# Nanobody design against a bacterial HIT family protein

Target, a bacterial HIT family protein: MKTFGNFDPRSIVAEDDLFTLIWDKYPVSPGHLLIVVKRPVARFQELTDNERSRLMHWMAWSTDHLYSTLQPKPDGINFGLNDGEAAGQTVGQLHFHMIPRYRGDAPDPRGGVRFVLPERARYW

Starting nanobody, numbered sequentially along the chain: EVQLQASGGGLVQAGGSLRLSCAASGSTFILYSVAWYRQSPGKERELVAKSKVEITTYADSVKGRFTISNDAAKNTVDLQMNSLKPEDTAVYYCNAGVVDYSGGGIDFYDVWGQGTQVTVSS

Predicted starting complex, target first:
Amino acid sequence: MKTFGNFDPRSIVAEDDLFTLIWDKYPVSPGHLLIVVKRPVARFQELTDNERSRLMHWMAWSTDHLYSTLQPKPDGINFGLNDGEAAGQTVGQLHFHMIPRYRGDAPDPRGGVRFVLPERARYW
Amino acid sequence: EVQLQASGGGLVQAGGSLRLSCAASGSTFILYSVAWYRQSPGKERELVAKSKVEITTYADSVKGRFTISNDAAKNTVDLQMNSLKPEDTAVYYCNAGVVDYSGGGIDFYDVWGQGTQVTVSS
């Protein structure tokens, strides 16, 4: 399984016994953050109940952190997980994306995560 | 690049107080660590206070008298200095670890501000 390997210490935002939070090395937007599970597991269903609960905690923590530390502040956040190759998973070690959004960063931000399938994303 | 501008130095009597401020400017960035250092004539630059990831460290000589803090509204890193002593006389420098997004990717670097003189008289 392809993993993240060693992190640059400067990219580590926070961590605990179950997760490491890092700045993405290839950010989609300023502040693009990954919540990476420490166990070498790939799929969401392989997470323990404790890990899933802690993931929710880190998502909430990351939201507050991004709004409080980024200059300029983001105006929104997309949350996402690529679970499986068909969903675009390329690094097998499970990681959750937090992607800050800024007013004007897209001509029309409607649809959000629906654009994982661009030809079918619009409902308007 | 992010730039730091330190201010707030001056002349103060022993026992007095002074607040230093370090203003960060740039396009799109995060300060992941912030620190104040000082340098007296003929001595090496020494750490006074550092804040990184909710951990704050102070030099023994300033513990209980100095407080490092962030002012998110002003985008500054401040050093409140109370109960000042002549031994605190030095040029004070701010330093920050930066995550910079202005180049379209992500860059990590340290940056130093210019010094601000603090003189404590008897």

All structures and effects of sequence changes described here came from computational prediction, not from measurement.

## 1. Phe29→Ala

Phe29→Ala, in CDR1, ranked far lower than the starting design, which served as the first template. Phe29 had rested against target Gln71 and shared a backbone hydrogen bond with it. With alanine, the nanobody could not be placed reliably. Alanine retains the backbone groups, so the ring probably helped hold them in position.

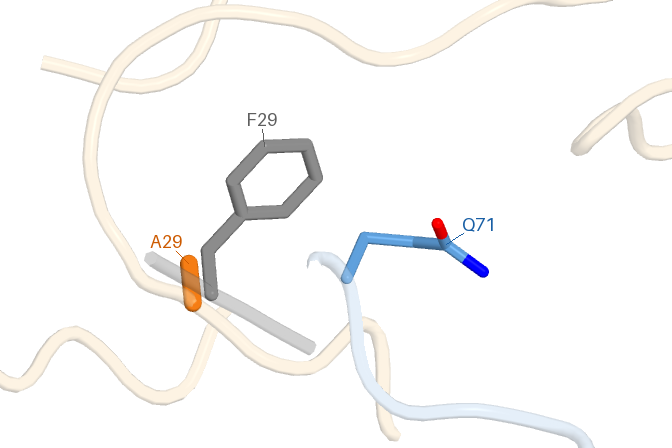
Phe29→Ala beside target Gln71, with the old side chain in gray, the new one in orange and the target in blue. Here and below, any dashes link polar atoms that lie close in one sampled model; a bond that most other predictions lack is treated as absent in the text.

## 2. Phe108→Leu

The CDR3 change Phe108→Leu was predicted to be deleterious and was dropped. Phe108 had contacted target Arg10, Ser11 and Trp23, whereas the leucine design had no dependable binding geometry. Flat rings pair well with arginine and tryptophan, which may be why hydrophobicity alone was insufficient.

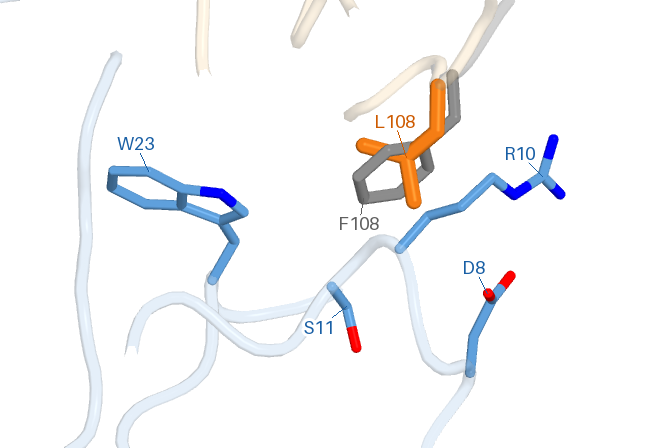
Phe108→Leu with target Asp8, Arg10, Ser11 and Trp23.

## 3. Phe29→Gln + Phe108→Glu

Combining Phe29→Gln + Phe108→Glu ranked far lower, leaving the template unchanged. Polar side chains replaced the rings facing target Gln71 and the Arg10 patch, and the modelled complex became uncertain. Glutamate can in principle pair with arginine, but that possibility did not rescue the design. Neither change could be blamed alone.

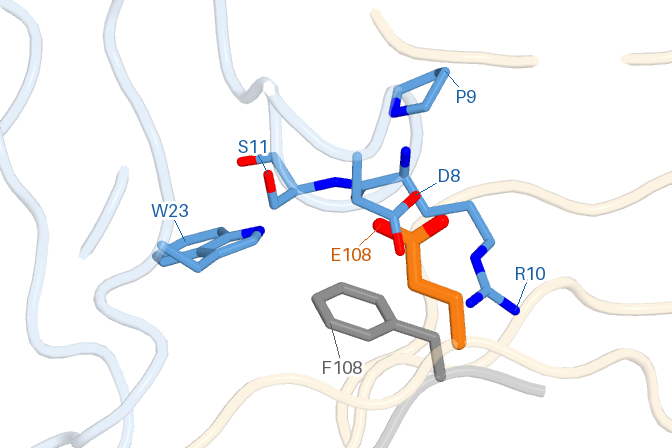
Phe108→Glu, overlaid on the template's pose, near target Arg10, Ser11 and Trp23.

## 4. Phe29→Val

Phe29→Val was predicted to be strongly deleterious and was discarded. As with alanine, no convincing arrangement on the target emerged. Valine is hydrophobic but short and branched, and probably could not reproduce the broad face that phenylalanine presented to target Gln71.

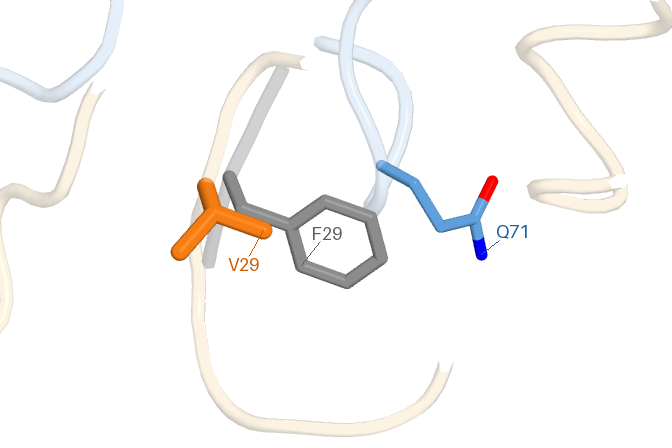
Phe29→Val next to target Gln71.

## 5. Thr28→Phe + Phe29→Tyr

The CDR1 pair Thr28→Phe + Phe29→Tyr ranked higher and became the template. Phe28 kept threonine's contacts with target Pro30 and Pro72, reached target Tyr102, and formed a backbone hydrogen bond with target Gln71. Tyr29 preserved its predecessor's interactions with Gln71. Aromatic rings sit well against prolines, making position 28 a plausible source of the gain, although neither change was tested separately.

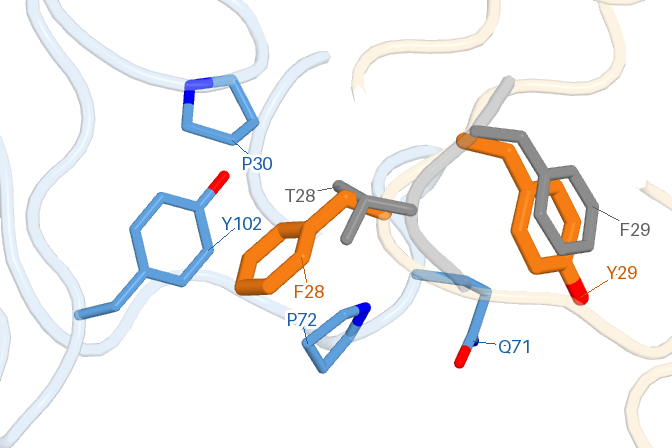
Thr28→Phe + Phe29→Tyr with target Pro30, Gln71, Pro72 and Tyr102.

## 6. Tyr101→Asp

With Tyr101→Asp in CDR3, the design ranked far lower and was set aside. Tyr101 had lain against Pro27, Pro30 and Gly31 in a target loop, hydrogen bonding to the Gly31 backbone. The aspartate design had no reliable placement. A short, charged side chain is costly to bury and likely covered this largely nonpolar surface poorly.

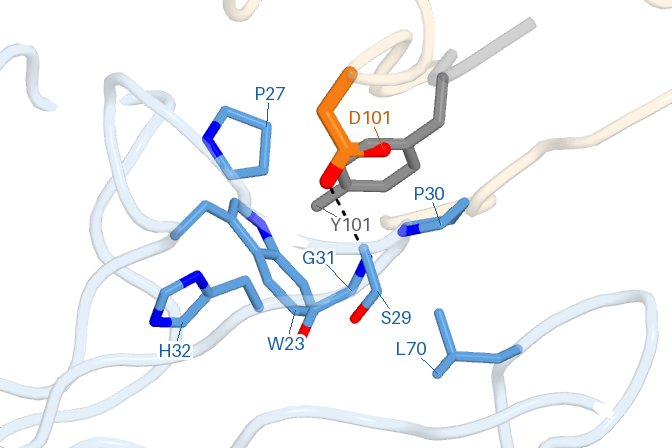
Tyr101→Asp among target residues including Trp23, Pro27, Pro30 and Gly31.

## 7. Phe28→Tyr + Tyr101→Leu

Phe28→Tyr + Tyr101→Leu was predicted to be deleterious, so the template stood. Tyr28 still touched target Pro30, Pro72 and Tyr102 but lacked the backbone bond to Gln71. Leu101 retained target Pro30 and Gly31 while losing Pro27 and the hydrogen bond. Binder Ile106 also lost target Lys25 and Pro27, and binder Phe108 lost target Ser11. This suggested a looser CDR3 fit, though the two changes' effects could not be separated.

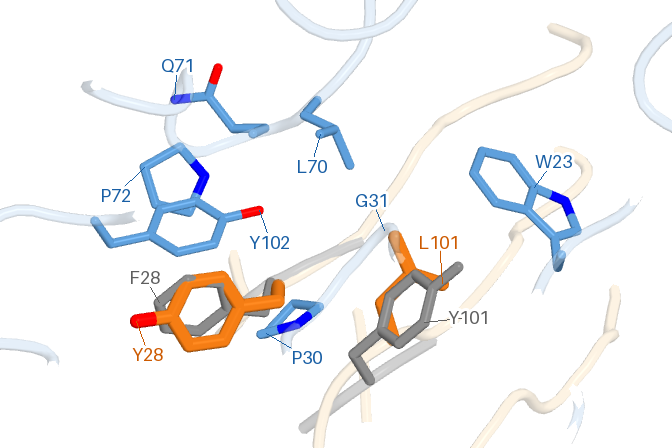
Phe28→Tyr + Tyr101→Leu near target Pro30, Gly31, Gln71, Pro72 and Tyr102.

## 8. Ile30→Thr + Tyr101→Trp

Ile30→Thr + Tyr101→Trp was predicted to be beneficial, and both changes were carried forward. In CDR1, Ile30 had touched target Trp23, Thr69 and Leu70. Thr30 gave up Trp23, stayed against Leu70 and hydrogen bonded to the Thr69 backbone.

Trp101 lost tyrosine's hydrogen bond but still covered target Pro27, Pro30 and Gly31, and its larger ring extended to Trp23 and Leu70. The changes may have been complementary, with tryptophan taking over nonpolar surface as position 30 became smaller and more polar. The gain came despite binder Ile106 losing target Pro27 and binder Phe108 losing target Trp23.

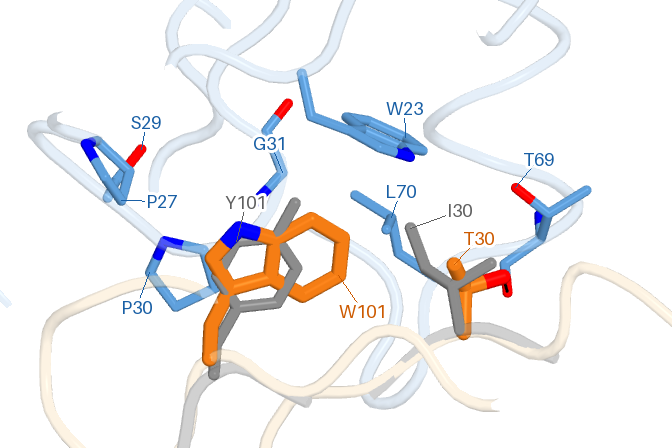
Ile30→Thr + Tyr101→Trp with target Trp23, Pro27, Pro30, Gly31, Thr69 and Leu70.

## 9. Phe108→Tyr

Phe108→Tyr ranked about level with the template and was not adopted. Tyrosine maintained the contacts with target Arg10 and Ser11 and recovered Trp23, while binder Ile106 regained target Pro27. The site appeared to tolerate a hydroxyl on the ring, but the added contacts brought no clear advantage.

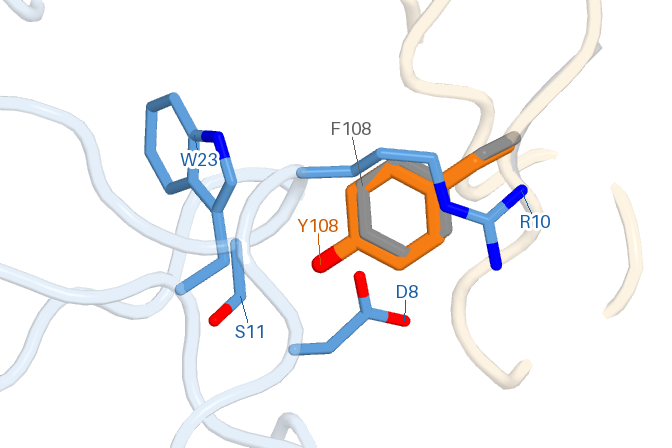
Phe108→Tyr beside target Asp8, Arg10, Ser11 and Trp23.

## 10. Tyr29→Leu + Phe108→Ile

The design carrying Tyr29→Leu + Phe108→Ile ranked lower and was dropped. Ile108 still met target Arg10 and Ser11, but Leu29 only grazed target Gln71, without the backbone bond. Neighbouring Thr30 lost its hold on target Thr69 and Leu70. New contacts from binder Tyr32, Ala72 and Ile106, to target Arg10, Thr69 and Pro27 respectively, did not compensate. Disruption of CDR1 seemed a likely cause, although losing the ring at 108 may have contributed.

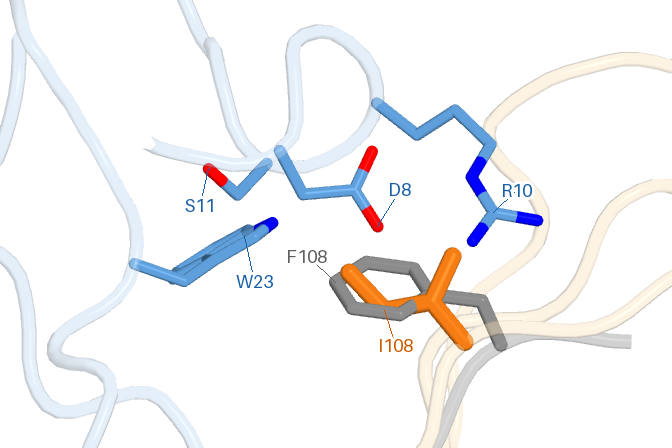
Phe108→Ile with target Asp8, Arg10, Ser11 and Trp23.

## 11. Thr30→Gln

Thr30→Gln was predicted to be neutral, and threonine stayed. In place of threonine's bond to the target Thr69 backbone and its contact with Leu70, the longer glutamine touched target Trp23 and Thr69 and hydrogen bonded to His65 and Thr69. Target Trp23 gained binder Phe108 but lost binder Val99, and binder Phe28 lost its backbone bond to target Gln71. These exchanges apparently balanced out.

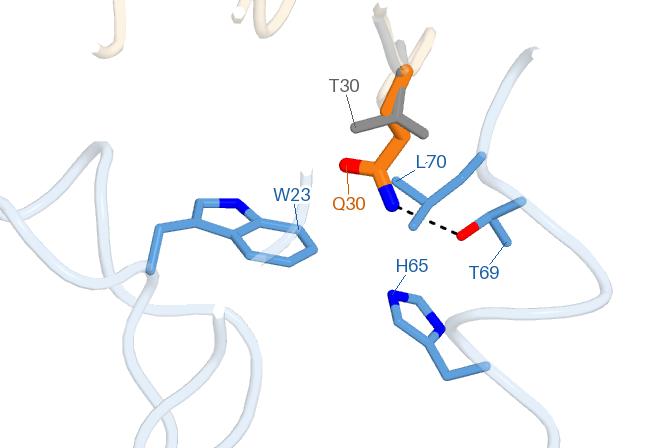
Thr30→Gln among target Trp23, His65, Thr69 and Leu70.

## 12. Tyr32→Phe

Tyr32→Phe, in CDR1, left the ranking essentially unchanged and was not kept. Tyr32 had only brushed target Arg10, whereas phenylalanine settled against it, and binder Ile106 picked up target Pro27. Neither the hydroxyl nor the closer contact seemed to matter much.

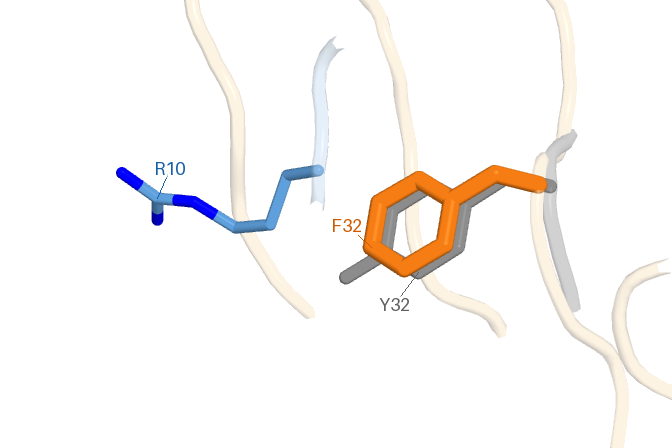
Tyr32→Phe next to target Arg10.

## 13. Phe28→Met + Tyr29→Phe

Together, Phe28→Met + Tyr29→Phe were predicted to be deleterious, and neither was retained. Met28 reached the same target Pro30, Pro72 and Tyr102 but lost the backbone bond to Gln71. Phe29 kept tyrosine's interactions, and binder Tyr32 gained contact with target Arg10. Flexible methionine may have fitted the prolines less well than a rigid ring, but a role for the missing Tyr29 hydroxyl could not be excluded.

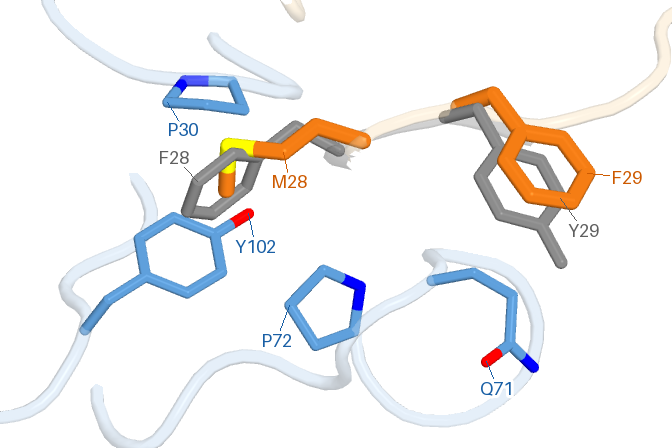
Phe28→Met + Tyr29→Phe with target Pro30, Gln71, Pro72 and Tyr102.

## 14. Tyr29→Gln

Tyr29→Gln ranked lower than the template, which kept its tyrosine. Gln29 made only glancing contact with target Thr69 and Gln71 and lost the backbone bond, while binder Thr30 again let go of target Thr69 and Leu70. Binder Tyr32 and Ile106 gained target Arg10 and Pro27, respectively. The resemblance to the Leu29 design suggested that a ring here helped seat the adjoining stretch of CDR1.

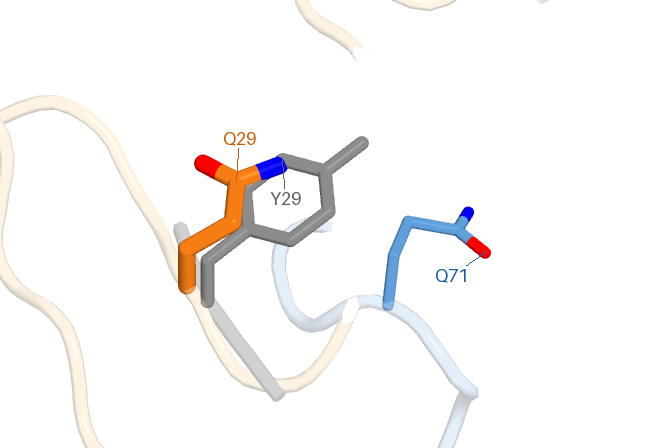
Tyr29→Gln beside target Gln71.

## 15. Tyr32→Pro

Tyr32→Pro ranked higher and was carried forward. Tyrosine had scarcely reached target Arg10, proline made no consistent target contact, and binder Phe28 lost its backbone bond to target Gln71. The contacts therefore did not explain the gain. Proline restricts the backbone and might have favored a suitable CDR1 shape.

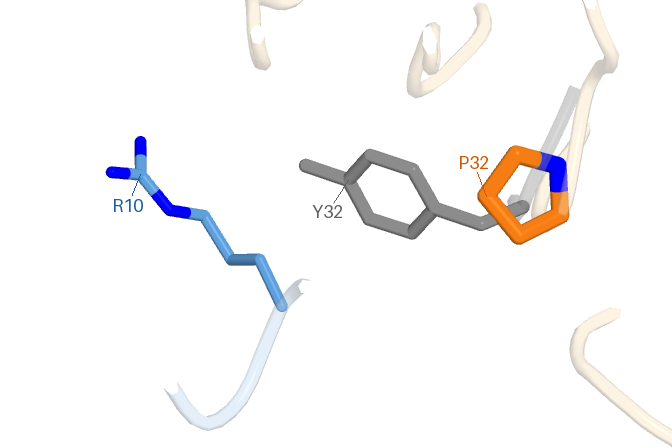
Tyr32→Pro with target Arg10.

## Final design

Design 15 was the best overall and ranked far higher than the start. It carried Thr28→Phe + Phe29→Tyr + Ile30→Thr + Tyr32→Pro + Tyr101→Trp, and its interface was predicted with confidence.

Final sequence: EVQLQASGGGLVQAGGSLRLSCAASGSFYTLPSVAWYRQSPGKERELVAKSKVEITTYADSVKGRFTISNDAAKNTVDLQMNSLKPEDTAVYYCNAGVVDWSGGGIDFYDVWGQGTQVTVSS

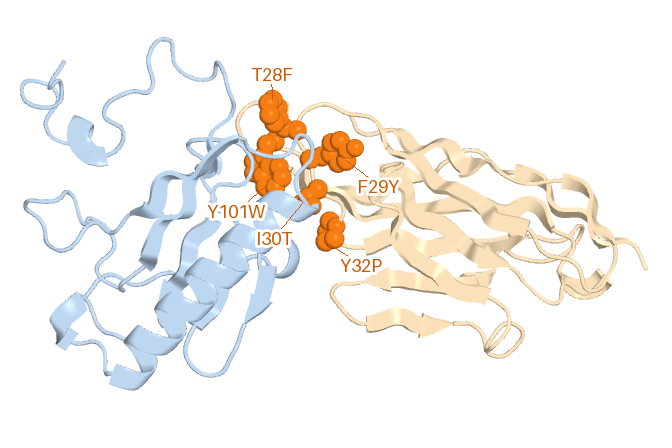
The final complex, with the target in pale blue, the nanobody in pale orange and side chains that differ from the start as orange spheres.

## What the predictions favored

In CDR1, the predictions favored phenylalanine at 28, against target Pro30, Pro72 and Tyr102, and an aromatic residue at 29, lying on target Gln71 and bonded to its backbone. Position 30 accepted threonine or glutamine, both hydrogen bonding to target Thr69. Proline was preferred at 32 despite lacking a stable contact.

In CDR3, they favored a large aromatic at 101, where tryptophan spanned target Trp23, Leu70 and the loop from Pro27 to Gly31. Phenylalanine or tyrosine suited position 108, against target Arg10 and Ser11. Binder Val99 and Ile106 supplied nonpolar contacts with target Trp23 but were never varied.

The main thing to avoid was giving up a ring at binder position 28, 29, 101 or 108. Every design that did so ranked lower, whether the replacement was aliphatic, polar or charged, and even when new contacts formed elsewhere.